User: The target is a bacterial BolA family transcriptional regulator.

Target sequence: MENNELEQKLEDIKQALNTAMALEELQVTAEGTHFKIIAVGDCFDGLSKIKQQQAIYGPLMDKVTSGELHAITIKTFTPTQWKREKVFNMV

Starting antibody Fv: VH: EVQLVQSGAEVKKPGESLKISCKGSGYKFTQSIIGWVRQMPGKGLEWMGDIIPLVSQTTYSEKFKVQVTISADKSISTAYLQWSSLKASDTAMYYCARDKTPFLDADSIEVGYWGQGTLVTVSS VL: DIVMTQTPLSLSVTPGQPASISCRSSQSLVDSDGNSLLHWYLQKPGQSPQLLIYKASNRFSGVPDRFSGSGSGTDFTLKISRVEAEDVGVYYCSQGKDDPITFGQGTKVEIK

Folding the sequences together gives this model.
Amino acid sequence: MENNELEQKLEDIKQALNTAMALEELQVTAEGTHFKIIAVGDCFDGLSKIKQQQAIYGPLMDKVTSGELHAITIKTFTPTQWKREKVFNMV
Amino acid sequence: EVQLVQSGAEVKKPGESLKISCKGSGYKFTQSIIGWVRQMPGKGLEWMGDIIPLVSQTTYSEKFKVQVTISADKSISTAYLQWSSLKASDTAMYYCARDKTPFLDADSIEVGYWGQGTLVTVSS
Amino acid sequence: DIVMTQTPLSLSVTPGQPASISCRSSQSLVDSDGNSLLHWYLQKPGQSPQLLIYKASNRFSGVPDRFSGSGSGTDFTLKISRVEAEDVGVYYCSQGKDDPITFGQGTKVEIK
């Protein structure tokens, strides 16, 4: 995938997620054809982990069913959880 | 009828690799949530991790994150649990486990269907 | 990790008598829909586990109505109104809310 196409794909994912939910932090990266998403927002508070993942996949489902996105790693956090995880991940 | 059929018992030596399988039938495999559960001899149940084949998303318990690989082959409705280098402490019964509800409709992991178990024995 | 604590760890019951097993979680298991994401499993001797109760109080398909679940938040109870010989095994509670999924230690139920 060429850099311009990849950058547009990453931006399209960010746009879809930011349109669907209020996020304090959103990181979308790729390693080859594997996409990694870190999303931080109060919208995840009270949701089970499965429901948090559904919230991310929902806006992206057309891309998943078409095969455009077929390998994705998702991590979701509330802002309170992220403060903790960010500190532990600074190693 | 929903069925999960696991590969047969394994006897291995420390340092060997192993890949055990769990074949599903009677449901739409790609929409399922499939987990792996370890039960050491005489002990309770431990959730190792899971996969959602529709989106190839894996989640690992931290204890198992670097110990095993969970994968799936959608074309044959099969999930896998794999070790690159077995240890004697990996001796256990391993169950595959399917959430009773498809991923998009699930509220949580609620294991409605269990494989028959695969006994893995690792000894020198 | 959410810690699941079961009491008792072992229970001997006269056939036909009731049994009660308690499960406590270290955090609330209530999700945004108000469901308590607490589940109960039975592992009979030599068998795979089987689902009994999901979301605290819902019996899974094929589970006899002598099994009932109650509680919410952090405190949960599984009751068997009249214990039968086929109910022997180890009962586990489990939370399905947060990663990693965790189980209680198990409660071994025997007939005396």
């Amino acid at each position: 995938m060429e850099n311009n196409e990849l950058e547009q794909k990453l931006e399209d994912i960010k746009q879809a997620l930011n349109t669907a939910m209020a996020l304090e932090e959103l990181q979308v990266t790729a390693e080859g054809t594997h996409f990694k998403i870190i999303a931080v927002g109060d919208c995840f508070d009270g949701l089970s982990k499965i429901k948090q993942q559904q919230a991310i996949y929902g806006p992206l489902m057309d891309k998943v069913t078409s095969g455009e996105l077929h390998a994705i790693t998702i991590k979701t956090f509330t802002p309170t959880q992220w403060k903790r995880e960010k500190v532990f991940n600074m190693v | 009828e929903v069925q999960l059929v696991q590969s047969g018992a394994e006897v291995k030596k420390p340092g060997e690799s192993l890949k055990i399988s769990c074949k599903g039938s009677g449901y739409k495999f790609t929409q399922s949530i499939i987990g792996w559960v370890r039960q050491m001899p005489g002990k309770g149940l431990e959730w190792m991790g899971d996969i959602i084949p529709l989106v190839s998303q894996t989640t690992y318990s931290e204890k198992f994150k670097v110990q095993v690989t969970i994968s799936a082959d959608k074309s044959i409705s099969t999930a896998y649990l794999q070790w690159s280098s077995l240890k004697a402490s990996d001796t256990a019964m391993y169950y595959c486990a399917r959430d009773k509800t498809p991923f998009l409709d699930a509220d949580s992991i609620e294991v409605g269907y269990w494989g028959q178990g695969t006994l893995v024995t690792v000894s020198s | 990790d959410i810690v699941m604590t079961q009491t008792p760890l072992s229970l001997s019951v006269t056939p036909g008598q009731p049994a009660s097993i308690s499960c406590r979680s270290s955090q609330s298991l209530v999700d945004s829909d108000g469901n308590s994401l607490l589940h109960w499993y039975l592992q009979k001797p030599g068998q795979s586990p089987q689902l009994l109760i999901y979301k605290a109080s819902n019996r899974f398909s094929g589970v006899p109505d002598r099994f009932s679940g109650s509680g919410s938040g952090t405190d949960f109870t599984l009751k068997i109104s009249r214990v039968e010989a086929e109910d022997v095994g180890v009962y586990y509670c489990s939370q399905g809310k947060d990663d990693p999924i965790t189980f209680g230690q198990g409660t071994k139920v025997e007939i005396k």

All structures and outcomes discussed here are computed, not measured.

With each chain numbered sequentially, what does light S32I do?

Model: Predicted binding is essentially unchanged. Light Ser32, in CDR-L1, forms a backbone-to-backbone hydrogen bond with target Gly46. Isoleucine keeps that bond and adds contact with target Leu47, to no clear benefit. The starting design remains the template, the best so far and the basis for further substitutions.

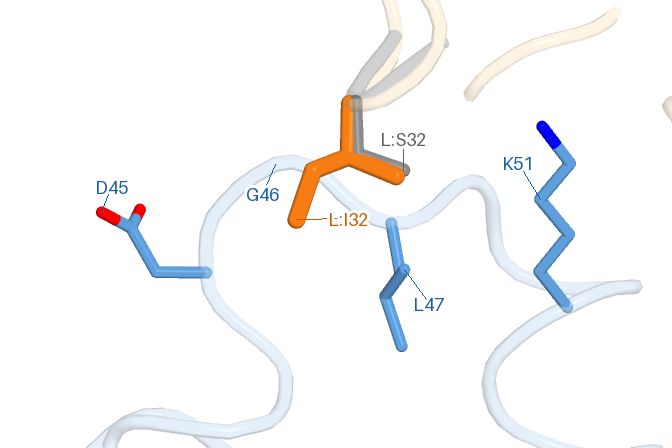
Light S32I is shown near target Gly46 and Leu47, with the old side chain gray, the new one orange and target residues blue. Throughout, dashed lines are the polar contacts of just the one model drawn; a bond that most other predictions lack is treated as absent in the text.

User: What about heavy F103T + D105H?

Model: The pair is predicted to diminish binding sharply. In CDR-H3, heavy Phe103 lies against target Ile50, Gln53, Gln54 and Tyr57, and its backbone hydrogen-bonds to that same Gln54, which heavy Asp105 only grazes. The variant cannot be placed reliably, so its contacts are unknown. Putting a small polar residue against this helical surface may hurt, but either substitution could be responsible.

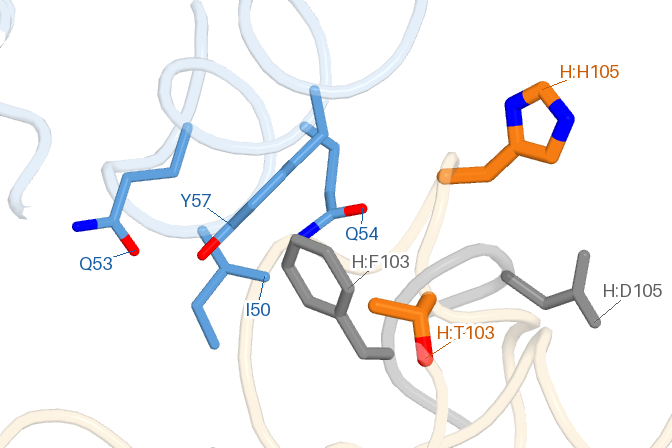
Heavy F103T + D105H is shown with target Ile50, Gln53, Gln54 and Tyr57.

User: How does heavy F103M + D107K fare?

Model: It gives a large predicted loss, with no dependable binding arrangement. Heavy Asp107 forms a salt bridge with target Lys51 and a backbone hydrogen bond to target Ser48. A lysine there would bring two positive charges together, a plausible cost, though the effect of replacing heavy Phe103 cannot be separated out.

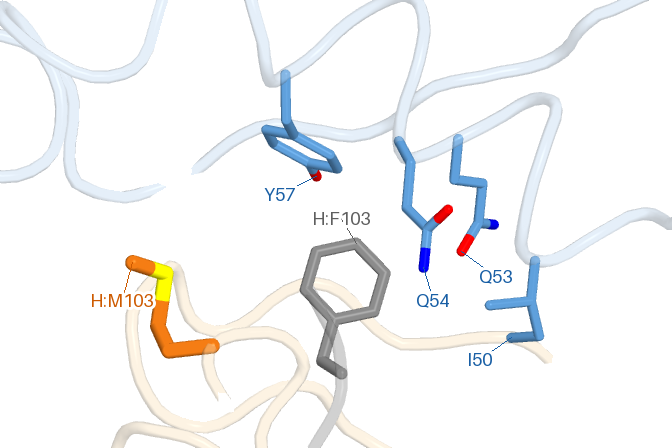
Heavy F103M is overlaid on the template's pose beside target Ile50, Gln53, Gln54 and Tyr57.

User: And heavy I109E?

Model: This design is predicted to bind far more weakly. Heavy Ile109, in CDR-H3, makes a hydrophobic contact with target Ile50. The glutamate's placement is uncertain, but a carboxylate there would probably give up water without finding a polar partner in return.

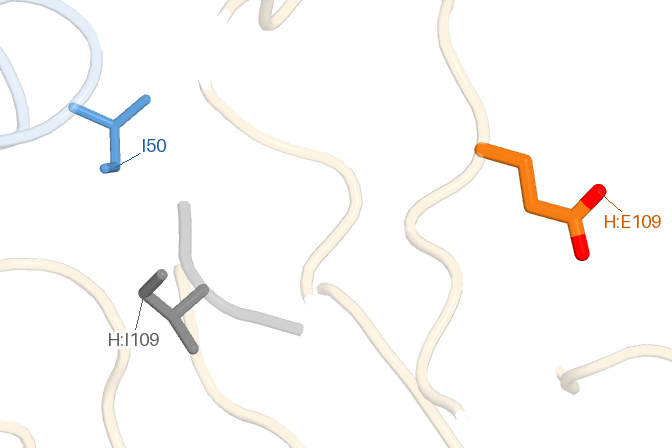
Heavy I109E is overlaid on the template's pose next to target Ile50.

User: What happens with heavy D105N + light L37Q?

Model: The result is a predicted loss. Both original residues are marginal contacts: heavy Asp105 brushes target Gln54, and light Leu37, in CDR-L1, brushes target Ser48. One substitution removes a charge and the other adds polarity, but the variant has no trustworthy pose and such faint contacts do not explain the decline.

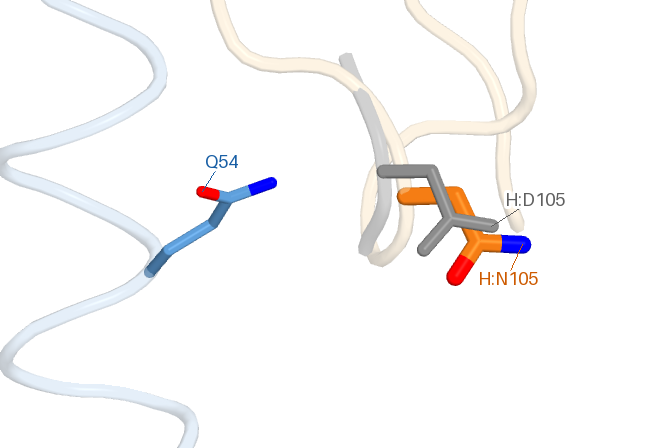
Heavy D105N is shown with target Gln54.

User: How about heavy T59N + A106N?

Model: Predicted binding falls steeply, and the complex becomes uncertain. Heavy Thr59, in CDR-H2, only just reaches target Gln53, while heavy Ala106 hydrogen-bonds through its backbone to target Gln54. A bulkier asparagine might crowd that close approach, although neither substitution is tested alone.

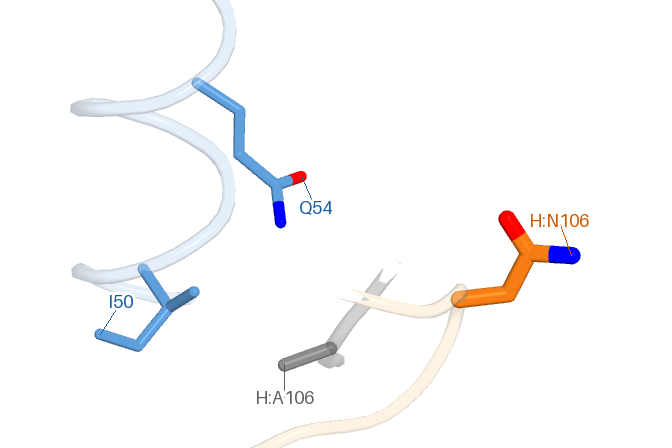
Heavy A106N is overlaid on the template's pose near target Ile50 and Gln54.

User: What does heavy F103D do by itself?

Model: It is predicted to diminish binding greatly. No reliable pose emerges, but here the loss belongs to one position. The phenylalanine sits against a surface that includes target Ile50 and Tyr57, and a short, charged side chain is probably a poor match for those largely nonpolar neighbors.

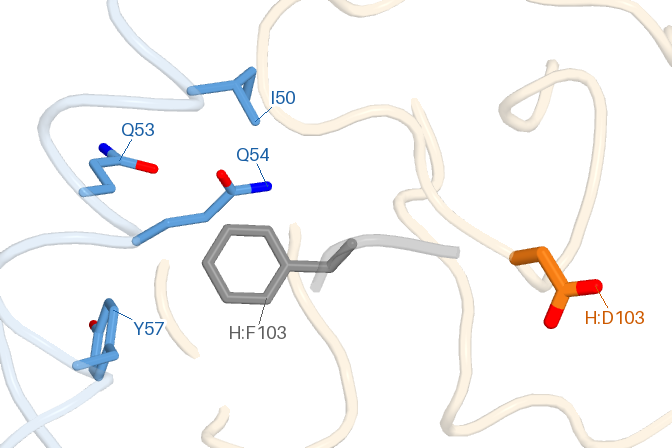
Heavy F103D is overlaid on the template's pose with target Ile50, Gln53, Gln54 and Tyr57.

User: And heavy K100G?

Model: A large predicted loss follows. Contacts do not account for it, since heavy Lys100 has no consistent contact with the target and the variant's placement is unresolved. Glycine allows much more backbone freedom, so it may loosen CDR-H3, which carries several contacting residues.

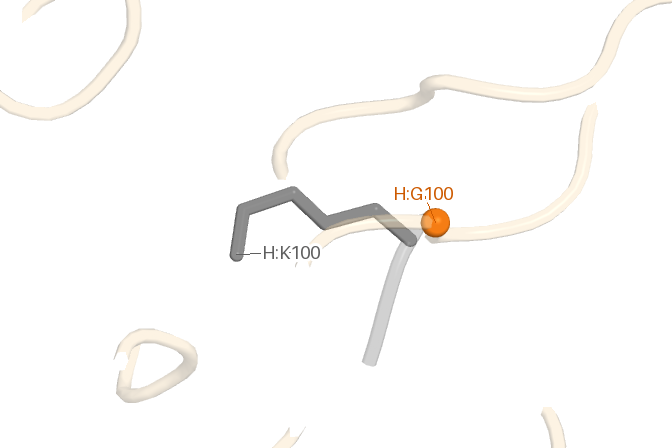
Heavy K100G is overlaid on the template's pose, with no target residue near enough to draw.

User: What comes of heavy T101K + D105G?

Model: The design is predicted to bind much more weakly, and its pose is unclear. In the template, heavy Thr101 makes no lasting target contact and heavy Asp105 merely skims target Gln54. Altered charge or flexibility in CDR-H3 could matter, but the contacts offer no explanation.

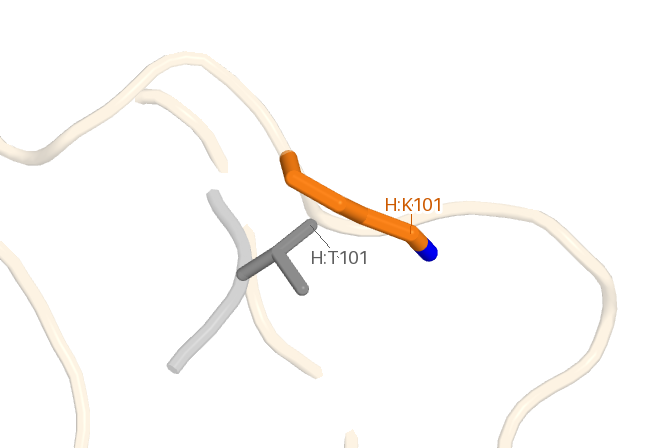
Heavy T101K is overlaid on the template's pose, without any target residue in drawing range.

User: How does heavy L104P + A106S compare?

Model: It is predicted to diminish binding. Heavy Leu104 lightly touches target Gln54 and Met61, and lies between heavy Phe103 and Ala106, whose backbones both bond to target Gln54. Proline restricts the backbone and removes an amide hydrogen, which might disturb this stretch. The serine could also contribute, and there is no dependable new structure to consult.

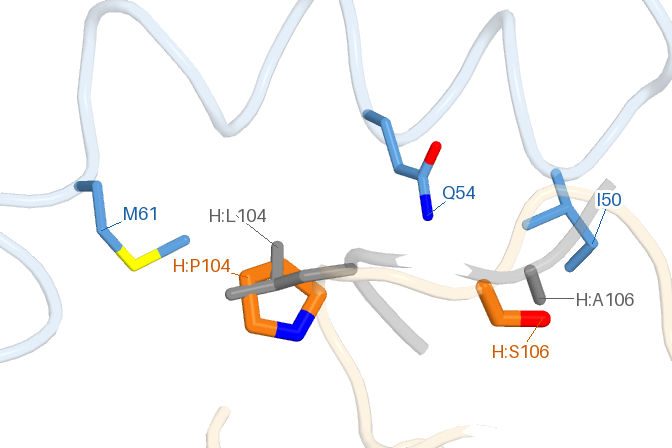
Heavy L104P + A106S is shown with target Ile50, Gln54 and Met61.

User: What about heavy S108T + light K97E?

Model: That combination brings a predicted loss and an uncertain pose. Heavy Ser108 grazes target Ile50, and light Lys97, in CDR-L3, shares a backbone hydrogen bond with target Lys49. Such a bond needs no particular side chain, so any harm from the charge reversal, or from threonine's added branch, may be indirect.

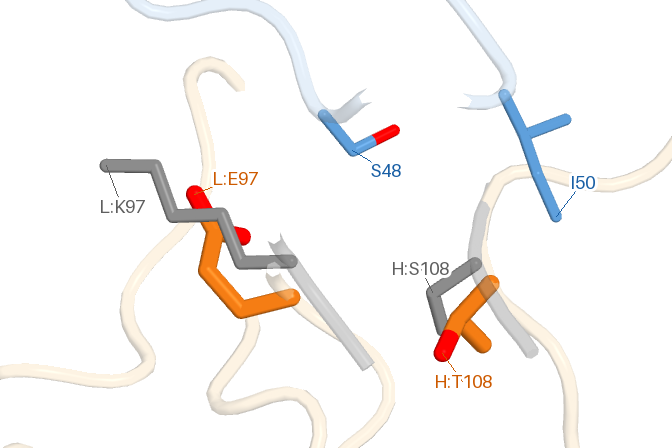
Heavy S108T + light K97E is shown with target Ser48 and Ile50.

User: And heavy F103G + light D99I?

Model: Binding is predicted to be far weaker. Glycine removes the side chain that rests on the target helix and makes the loop more flexible. Isoleucine replaces light Asp99, an acidic CDR-L3 residue lying against target Lys49. Either could be costly, and the new contacts cannot be read with confidence.

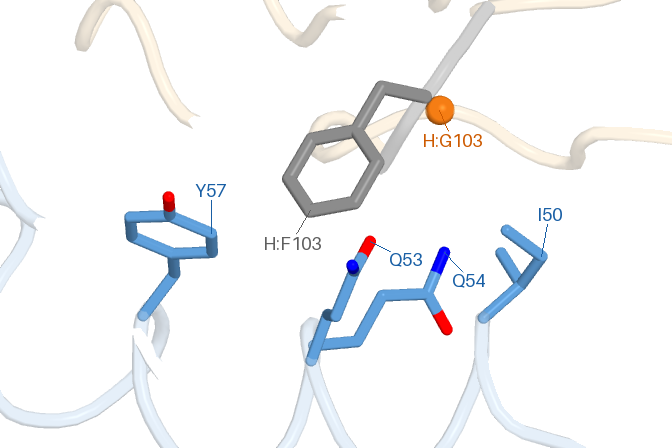
Heavy F103G is shown with target Ile50, Gln53, Gln54 and Tyr57.

User: What is the effect of heavy D105P + light K97Q?

Model: It is a large predicted loss, with no settled pose. Heavy Asp105 has little contact with target Gln54, and light Lys97 bonds to target Lys49 through its backbone. Proline may distort CDR-H3. Each design replacing heavy Asp105 has fared worse, but always with a second substitution, so its own role stays open.

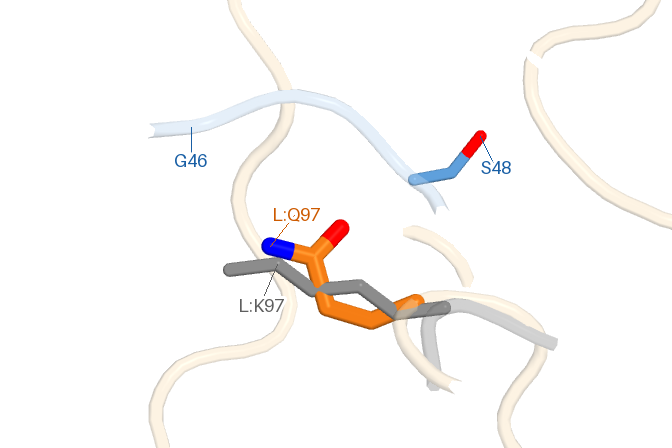
Light K97Q is overlaid on the template's pose near target Gly46 and Ser48.

User: How does heavy I52L + I109M fare?

Model: This pair is predicted to boost binding and becomes the template. In CDR-H2, heavy Ile52 only brushes target Gln53, whereas leucine rests against target Tyr57. Heavy Met109 keeps the hydrophobic contact with target Ile50. Elsewhere, heavy Leu54 gains contact with target Val64, and heavy Val55 with target Ile72. Broader nonpolar packing by CDR-H2 is a reasonable explanation, but the credit belongs to the pair.

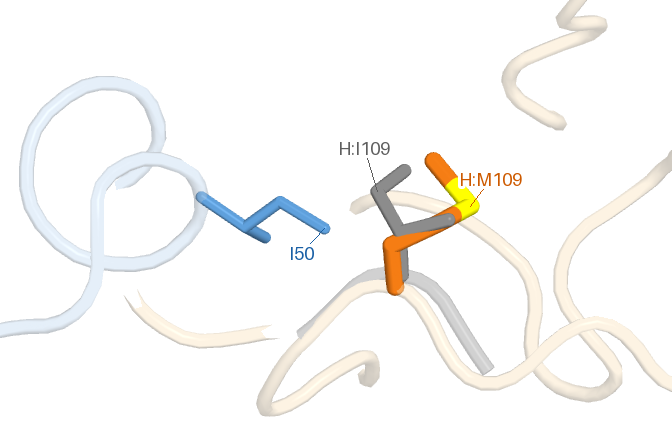
Heavy I109M is shown with target Ile50.

User: On that template, what does light D31I + S32G do?

Model: It is predicted to diminish binding severely, leaving the pose in doubt. Light Asp31 forms a salt bridge with target Lys51, which isoleucine cannot make. That is a likely cost, though glycine might also loosen the backbone bond between light Ser32 and target Gly46.

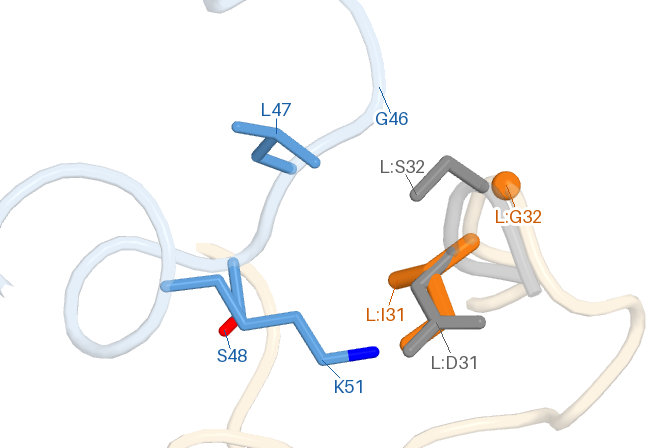
Light D31I + S32G is overlaid on the template's pose with target Gly46, Leu47, Ser48 and Lys51.

User: What about heavy F103V?

Model: Predicted binding stays about level, and the template keeps phenylalanine. Valine retains the backbone hydrogen bond to target Gln54 but gives up the ring's packing, and heavy Gln57 loses its hydrogen bond to target Tyr57. The contacts do not explain why this costs so little. The ring is evidently dispensable on this template: a nonpolar residue that preserves the backbone bond may suffice, or the added CDR-H2 packing may compensate.

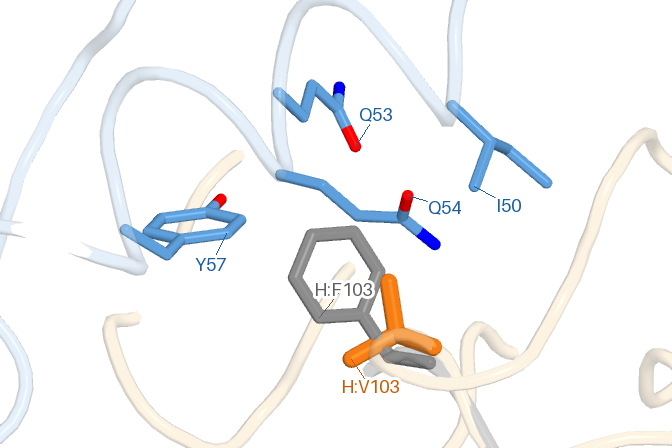
Heavy F103V is shown with target Ile50, Gln53, Gln54 and Tyr57.

User: And light I101Y?

Model: The design is predicted to bind more tightly, so it becomes the template. Light Ile101, in CDR-L3, has no persistent target contact, while the longer tyrosine just reaches target Lys49 and Ile50. The predicted gain belongs to this substitution alone. The ring may fill spare room or support neighboring loops, but such light contacts leave the cause uncertain.

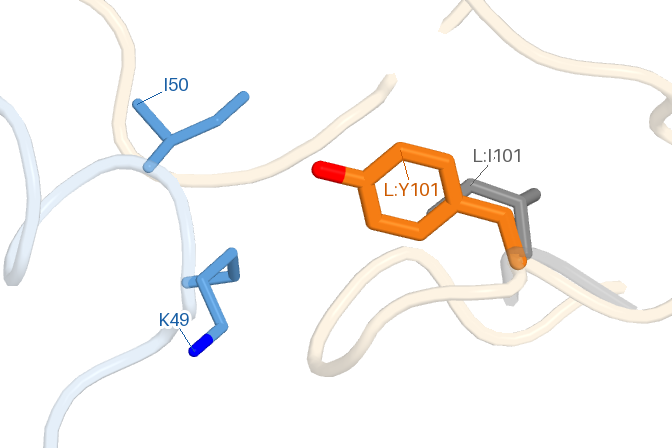
Light I101Y is shown with target Lys49 and Ile50.

User: Which design is best overall?

Model: The one carrying heavy I52L + heavy I109M + light I101Y. It is predicted to bind far more tightly than the start, with moderate confidence in the modelled interface.

Its sequence: VH: EVQLVQSGAEVKKPGESLKISCKGSGYKFTQSIIGWVRQMPGKGLEWMGDILPLVSQTTYSEKFKVQVTISADKSISTAYLQWSSLKASDTAMYYCARDKTPFLDADSMEVGYWGQGTLVTVSS VL: DIVMTQTPLSLSVTPGQPASISCRSSQSLVDSDGNSLLHWYLQKPGQSPQLLIYKASNRFSGVPDRFSGSGSGTDFTLKISRVEAEDVGVYYCSQGKDDPYTFGQGTKVEIK

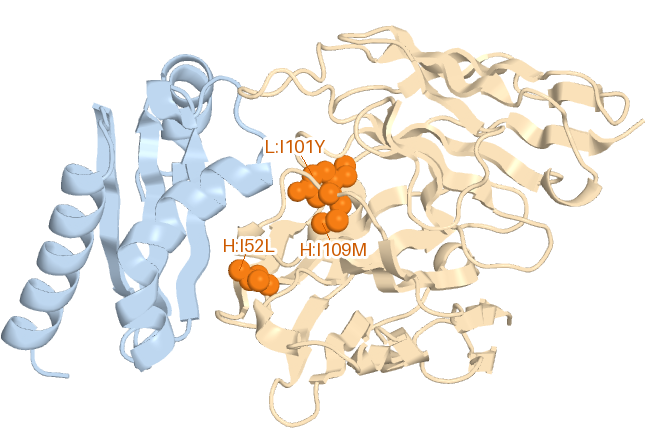
The whole final complex is shown with the target pale blue, the binder pale orange and side chains that differ from the start as orange spheres.

User: What does this target want from a binder?

Model: The predictions favor nonpolar side chains over its helical surface. Heavy Ile33, Phe103, Ala106 and Met109 surround target Ile50, while heavy Leu52, Leu54 and Val55 together cover target Tyr57, Val64 and Ile72. Heavy position 103 tolerates valine in the improved background, and tyrosine is preferred over isoleucine at light position 101.

They also favor acidic partners for target Lys51, supplied by heavy Asp107 and light Asp31 and Asp33. Backbone hydrogen bonds complete the fit, notably from heavy Phe103, Leu104 and Ala106 to target Gln54, light Ser32 to target Gly46, and light Lys97 to target Lys49.

The clearest things to avoid are acidic residues at heavy positions 103 and 109, and glycine at heavy position 100. Less directly, the predictions for paired substitutions argue against removing the acids around target Lys51 or adding proline or glycine in the middle of CDR-H3.